# A helical minibinder against an alphaproteobacterial monooxygenase

The surface that this binder covers is made mostly of helices, with a few adjoining loops. It belongs to a monooxygenase from Alphaproteobacteria, and it combines nonpolar side chains with a scattering of charged ones.

Target sequence: MCHARCSRRCRAGEGEPTMSQTVVTVTYRLRVPVEAFRARARAVAERIAETPGLAWKIWGLEPETGEGTSLYLFRDAGSAAAFASGPVLAALRDGPAERVEIRLAPVEAGLSAVTRAASALA

Starting binder, 81 residues: SPLTIEEVLREFEREVEELVANNDKEEILRGLERIEREYLERVREAARAMGGAVTPEELKAALPQVDASITAVWMLVIFSN

Predicted starting complex, target first:
Amino acid sequence: MCHARCSRRCRAGEGEPTMSQTVVTVTYRLRVPVEAFRARARAVAERIAETPGLAWKIWGLEPETGEGTSLYLFRDAGSAAAFASGPVLAALRDGPAERVEIRLAPVEAGLSAVTRAASALA
Amino acid sequence: SPLTIEEVLREFEREVEELVANNDKEEILRGLERIEREYLERVREAARAMGGAVTPEELKAALPQVDASITAVWMLVIFSN
Repeated sequence: MCHARCSRRCRAGEGEPTMSQTVVTVTYRLRVPVEAFRARARAVAERIAETPGLAWKIWGLEPETGEGTSLYLFRDAGSAAAFASGPVLAALRDGPAERVEIRLAPVEAGLSAVTRAASALA
Repeated sequence: SPLTIEEVLREFEREVEELVANNDKEEILRGLERIEREYLERVREAARAMGGAVTPEELKAALPQVDASITAVWMLVIFSN
């Protein structure tokens, strides 16, 4: 009964696509030399670029230690969750990297705009 | 009778497993390209054969599953010995 006449707060909660935009951060340490990873990673990057819902990815990679920090922007929380629990990150953990840690957070668009990220979120 | 999307995806997973289990690295990478092309088309064919019985959500989920599975295997193979 109450779900059939959802309050305006419920409708607001289903709101704008930008409120569902989600950041995924992945940190890891390579088990392989950084040069070997970089040499082969282009093919993986080309495939990751086709991930559903992905707007962009920034690859952070420390050349001396092999510690990686990747930042993904997904257009919606569902796509982010599917990727974060999906086989690609599992393969990263089972293959070239260790200590893989994954965090998801919805974008805080207002604060992000103050720090000049609005165009990156568009 | 034609296969459902779920049945096509099950065959896809089996064929990838067989490829990995029975072939060397170069053969696996070539086979992954062939399997991806084949099974993307077979998922679309199954969707067409099912007509209105398949939801857009089912089709939208199936094509990315093929892509993500292939990418995962590609990563494991590229970085293996």

The binder lays its third helix across the target's nonpolar F37, P52, P87, V88, A91, L92 and P96, and also meets the target's charged R40, R47 and D94. All structures and binding outcomes here are computational estimates, and none has been measured.

Each variant makes one substitution in the binder and is compared with the running best, which at first is the starting design.

## 1. A68L

Binder A68, in the third helix, rests against target P87. Replacing it with leucine gives a predicted loss, so alanine stays. The variant cannot be placed reliably on the target, and its contacts therefore offer no explanation.

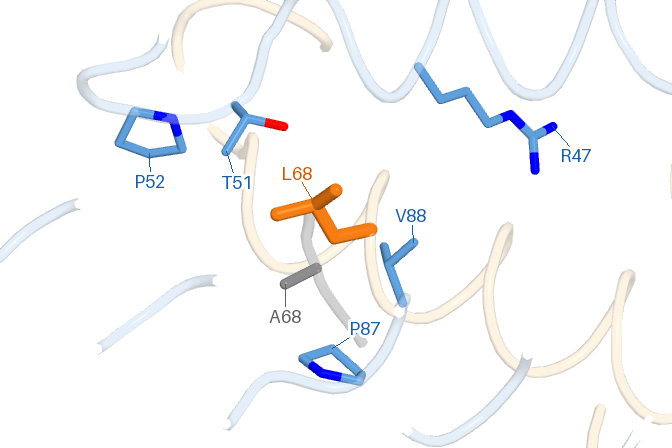
A68L near target P52, P87 and V88, with the old side chain in gray, the new one in orange and target residues in blue. Throughout, dashed lines are the polar contacts of just the one model drawn; the discussion ignores those that don't recur across predictions.

## 2. P64A

One helical turn earlier, binder P64 touches target P52. With alanine here, predicted affinity increases greatly, and the variant becomes the running best.

A64 touches the same target proline, so the contacts do not explain the gain. The likely cause lies in the backbone: proline lacks an amide hydrogen and can distort a helix, whereas alanine favors regular helical geometry.

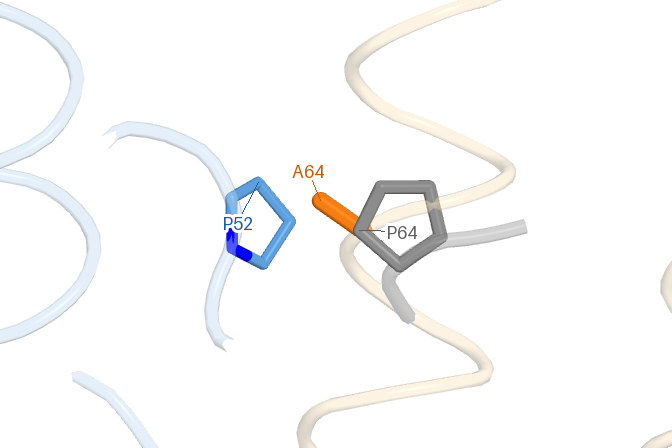
P64A beside target P52.

## 3. T71Q

Binder T71 hydrogen-bonds to target R47 and lies against both R47 and V88. Glutamine is predicted to destabilize the complex severely and is not kept.

No dependable binding arrangement emerges. Glutamine can also form hydrogen bonds, but its longer chain probably cannot reproduce threonine's compact pairing of a hydroxyl and a methyl group.

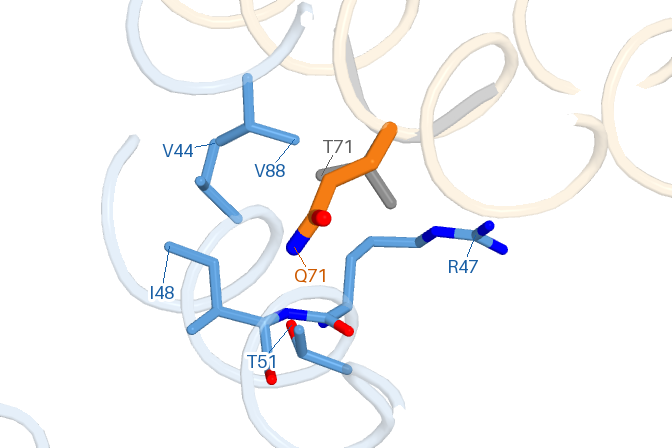
T71Q overlaid on the earlier design's pose, near target R47, I48 and V88.

## 4. T71D

Aspartate now replaces the same threonine between target R47 and V88. The result is a large predicted loss, and T71 remains.

The binder's position becomes uncertain. Although an acid could pair with the arginine, it would probably have to shed water beside the nonpolar valine, which is costly for a charged group.

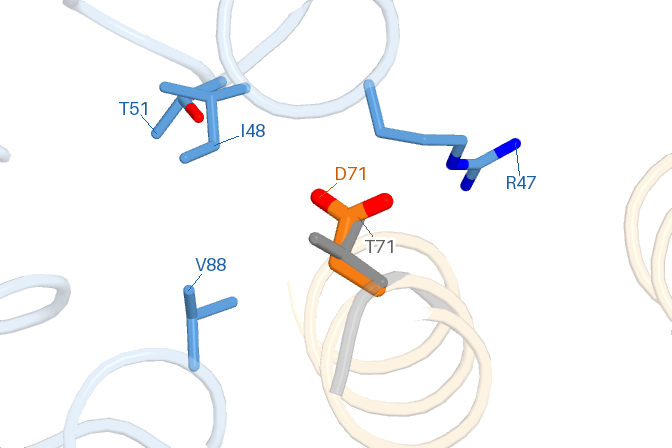
T71D superimposed on the earlier design's pose, with target R47, T51 and V88.

## 5. M75Y

Binder M75 nestles among target V44, A91 and L92. Predicted affinity decreases sharply with tyrosine, so methionine is retained.

The modelled complex is too uncertain to interpret in detail. A flexible methionine can bend to fit a nonpolar hollow, which may have no room for a rigid ring tipped with a hydroxyl.

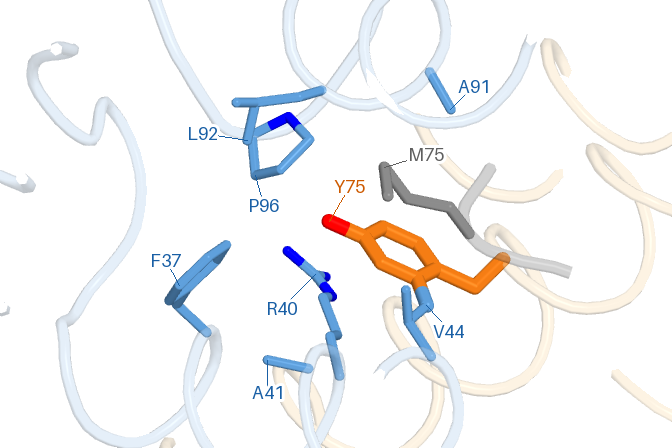
M75Y among target V44, A91, L92 and P96.

## 6. A72I

The methyl group of binder A72 meets target P87. Substituting isoleucine brings a large predicted loss and leaves the running best unchanged.

No reliable pose is found. The helices probably approach too closely here to admit a side chain that branches next to the backbone.

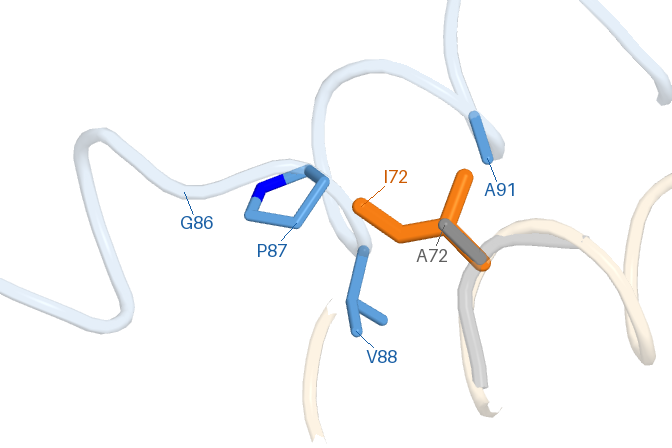
A72I laid onto the earlier design's pose, facing target P87, V88 and A91.

## 7. A68L

Leucine again replaces binder A68, which touches target P87, this time in a design carrying P64A. It is predicted to stabilize the complex greatly and joins the running best.

L68 reaches target A82 as well as P87. Elsewhere, binder K60 gains a salt bridge to target D76, while binder D67 and A72 come against target P52 and V88, respectively. Only position 64 distinguishes this variant from the first, so the value of leucine depends on that neighbor. Removing the proline plausibly lets the helix present the larger side chain at a suitable angle.

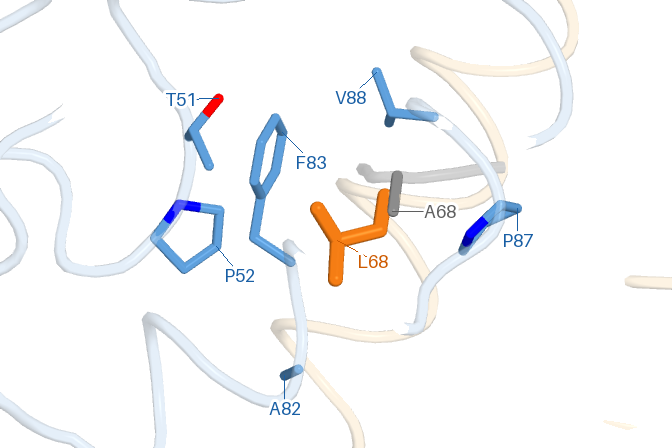
A68L with target A82, F83, P87 and V88.

## 8. F79Y

Near the end of the third helix, binder F79 is surrounded by target F37, R40, V44 and P96. Tyrosine causes a steep decrease in predicted affinity, and phenylalanine stays.

The variant has no well-defined placement. Since the only addition is a hydroxyl, this largely nonpolar pocket probably lacks either the space or a hydrogen-bond partner for it.

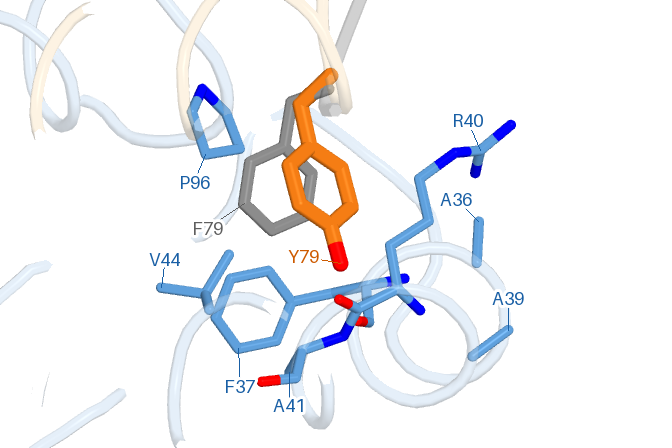
F79Y overlaid on the earlier design's pose, among target F37, R40, V44 and P96.

## 9. A72Y

Binder A72 now contacts both P87 and V88 of the target. Tyrosine in its place is predicted to destabilize the complex strongly and is not carried forward.

Y72 lies against target A90, A91 and D94 and hydrogen-bonds to D94. Nearby binder residues gain contacts too, but the salt bridges from binder E36 and K60 disappear, and binder A64 leaves target P52. As with isoleucine, extra bulk seems to prevent close seating of the helix.

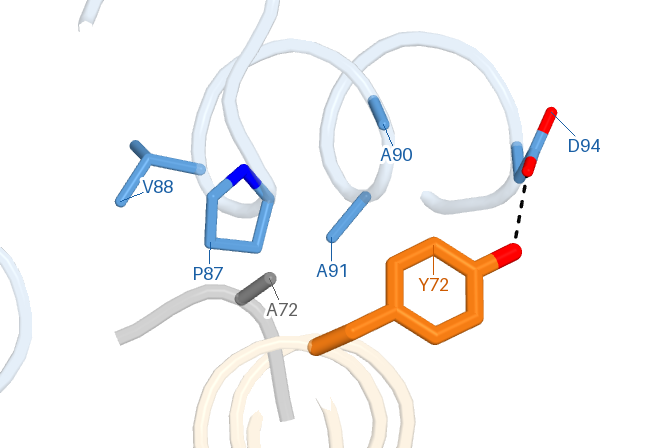
A72Y beside target P87, A90, A91 and D94.

## 10. W74E

The ring of binder W74 lies against target R47. Exchanging it for glutamate produces a large predicted loss, so tryptophan is kept.

E74 forms a salt bridge with that arginine, and some nonpolar contacts appear elsewhere. However, binder D67 loses its own bridge to target R47, as does binder K60 to target D76. The new acid apparently displaces an existing partner while giving up a broad ring well suited to lying against arginine.

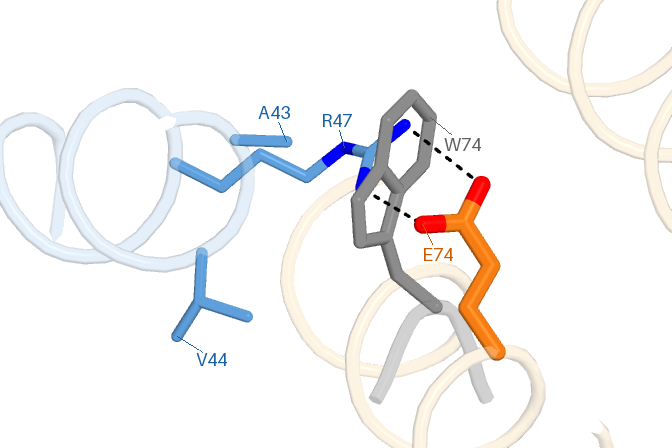
W74E near target A43, V44 and R47.

## 11. T71D

With L68 in the binder, T71 still hydrogen-bonds to target R47 and touches target V88. Aspartate in this setting decreases predicted affinity greatly, and threonine stays.

Again the binder cannot be positioned with confidence. The added packing at position 68 does not appear to offset the loss of threonine's fit.

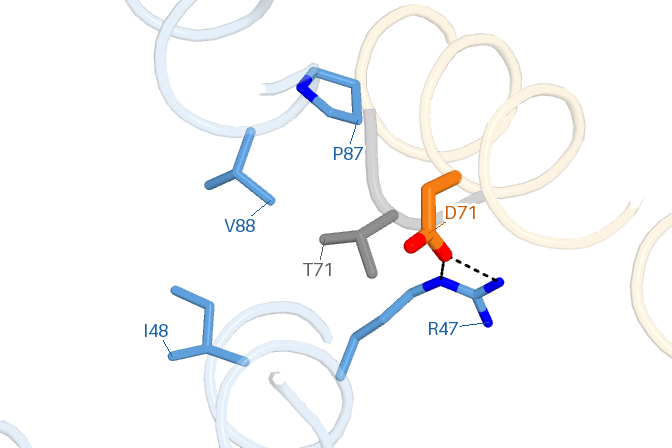
T71D with target R47, I48, P87 and V88.

## 12. K25E

Binder K25, on the second helix, lies near target R40 in the starting design but makes no consistent target contact in the running best. Reversing its charge with glutamate gives a predicted loss, and lysine remains.

E25 pairs with target R40, and binder L68 and T71 find new neighbors. Meanwhile, the salt bridges of binder K60 and D67 are lost, and L68 leaves target A82. The new attraction may draw the binder away from a better overall fit.

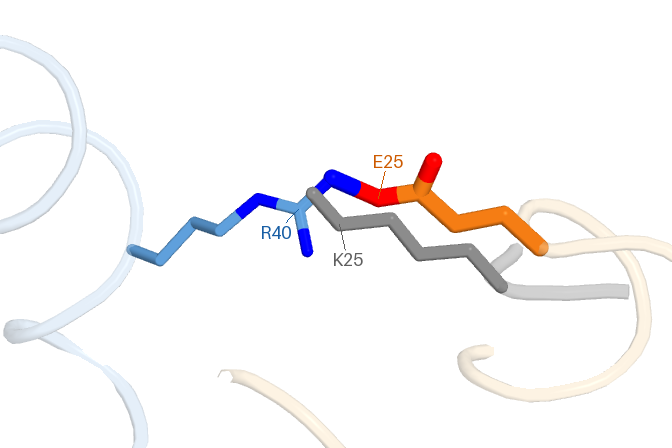
K25E and target R40, with the old binder laid onto the new pose.

## 13. L68K

Binder L68 covers target A82 and P87. Lysine here is predicted to destabilize the complex greatly, so the running best keeps leucine.

K68 still touches target P87 but not A82, and the binder shifts. The backbone of its S80 gains a hydrogen bond to target R40, while its K60 and A64 lose their partners. This nonpolar patch probably suits a branched hydrocarbon better than a slender chain with a charged tip.

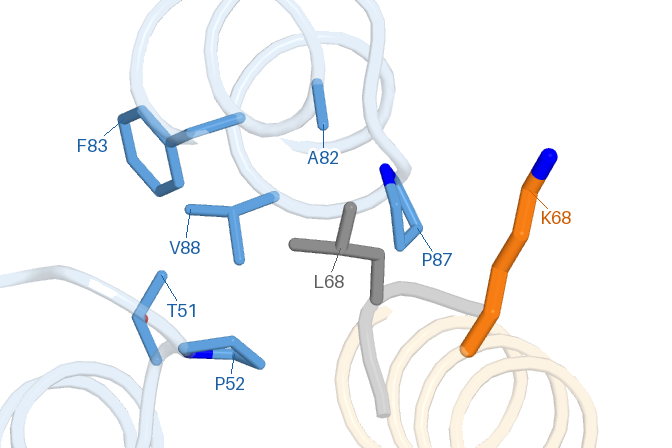
L68K facing target A82, F83 and P87.

## 14. A64H

Histidine replaces binder A64, which sits against target P52. A large predicted loss follows, and alanine is retained.

H64 keeps the proline contact, but the salt bridge between binder K60 and target D76 disappears. Taken with the earlier comparison to proline, this suggests that the position calls for both small size and a strong helical preference.

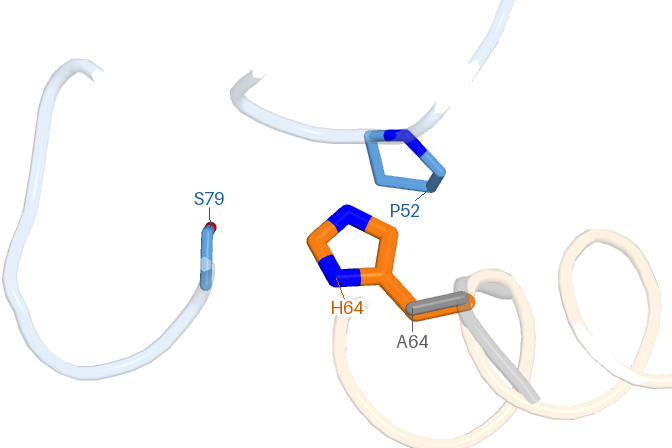
A64H near target P52 and S79.

## 15. I78D

Binder I78 leans on target R40 and V44. With aspartate, predicted affinity decreases steeply, and the substitution is dropped.

No trustworthy arrangement is obtained. Isoleucine probably covers the valine and the hydrocarbon stem of the arginine, a role that a short, charged side chain cannot fill.

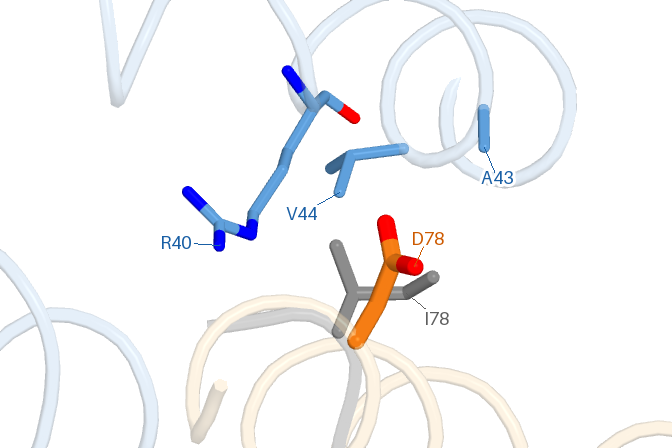
I78D superimposed on the earlier design's pose, beside target R40, A43 and V44.

## 16. L76R

Binder L76 touches target A91. Changing it to arginine yields a predicted gain, and this variant becomes the running best.

R76 preserves the alanine contact, extends along target D94 and forms a salt bridge with it. Binder M75 also reaches target V88. Arginine likely helps because its stem takes over leucine's packing while its tip adds a charge pair, with no established contact sacrificed.

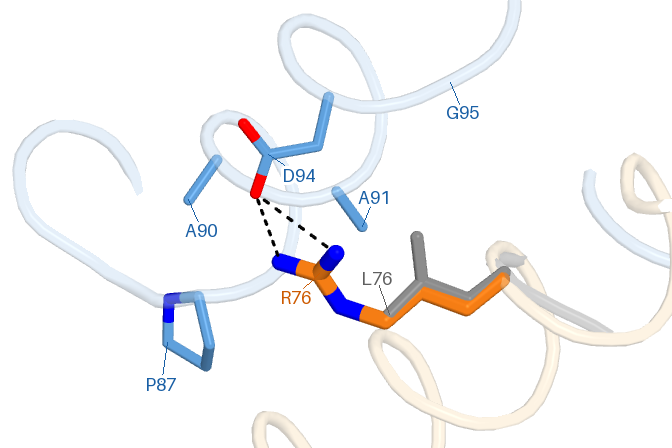
L76R with target A90, A91 and D94.

## 17. T71D

In the binder carrying R76, aspartate replaces T71, the partner of target R47 and V88. The predicted loss is large, and threonine stays.

This time contacts can be read: D71 forms a salt bridge with target R47 and touches target P87. The binder moves, however, losing the salt bridges of its K60 and D67 and the contact of its A64. Satisfying the new charge seems to unseat the helix.

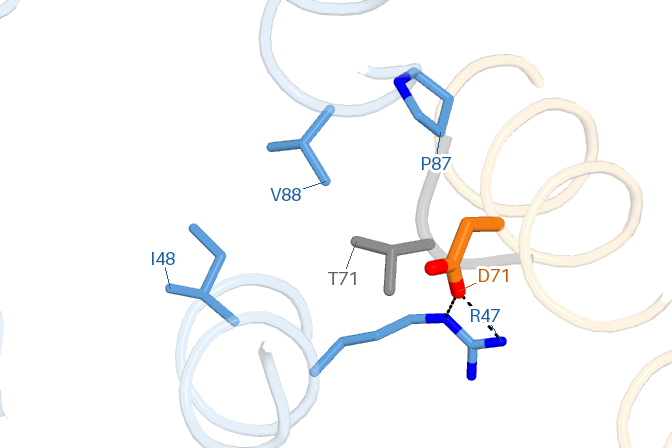
T71D among target R47, P87 and V88.

## 18. T71R

Arginine is placed at binder position 71, where threonine hydrogen-bonds to target R47 and rests on V88. It is predicted to destabilize the complex severely and is not adopted.

The binding geometry is unresolved. Repulsion from target R47 may contribute, but the losses with neutral, acidic and basic replacements together point to a need for threonine's size and shape.

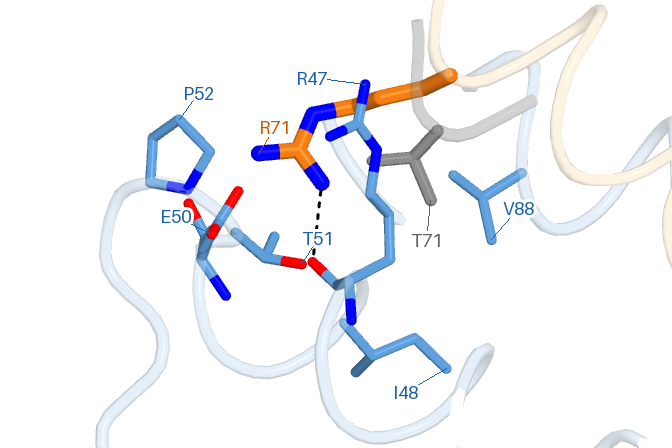
T71R overlaid on the earlier design's pose, near target R47, E50 and V88.

## 19. N81Q

Binder N81, in the loop at the chain's end, hydrogen-bonds to target R40. Lengthening it to glutamine leaves predicted affinity essentially unchanged, and the running best keeps asparagine.

Q81 has no lasting contact with the target. The original hydrogen bond probably contributes little, as is common at a mobile terminus where water competes.

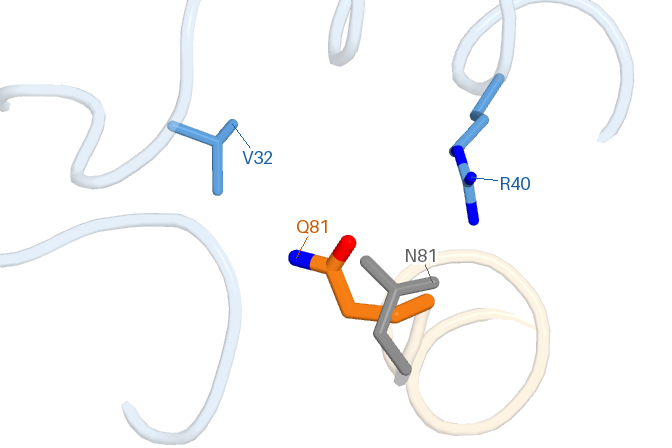
N81Q with target V32 and R40.

## The best design and what the target favors

The best design overall carries P64A, A68L and L76R. It shows a large predicted gain over the start, and its interface is modelled with confidence.

Final sequence: SPLTIEEVLREFEREVEELVANNDKEEILRGLERIEREYLERVREAARAMGGAVTPEELKAALAQVDLSITAVWMRVIFSN

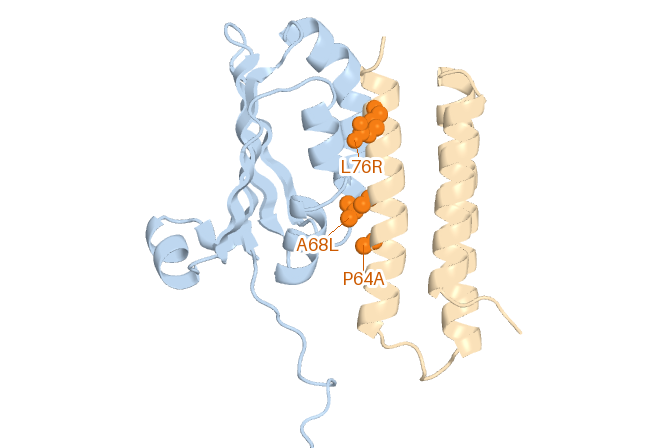
The whole final complex, with the target in pale blue, the binder in pale orange and side chains that differ from the start as orange spheres.

The predictions favor a closely seated helix with a fitted nonpolar face. On the binder, that means alanine at 64 against target P52, and at 72 against target P87 and V88. Once alanine occupies 64, leucine at 68 suits the target's A82, F83 and P87. Further along, flexible M75, branched I78 and aromatic F79 of the binder gather around target V44, with F79 extending to target F37 and P96.

Among the target's charged residues, R47 is best served by a compact threonine at binder position 71 and a tryptophan at 74, alongside salt bridges from binder E36 and D67. Arginine at binder position 76 complements target D94, and binder K60 pairs with target D76, although E36, K60 and D67 are not themselves varied. Binder position 81 accepts either amide side chain.

The predictions disfavor proline or histidine at binder position 64, bulk at 72, tyrosine at 75 or 79, lysine at 68, glutamine or a charge at 71, and acids at 25, 74 or 78. A nearby opposite charge is not reason enough for a substitution: here a newly introduced charge improves predicted affinity only when the existing packing and charge pairs survive.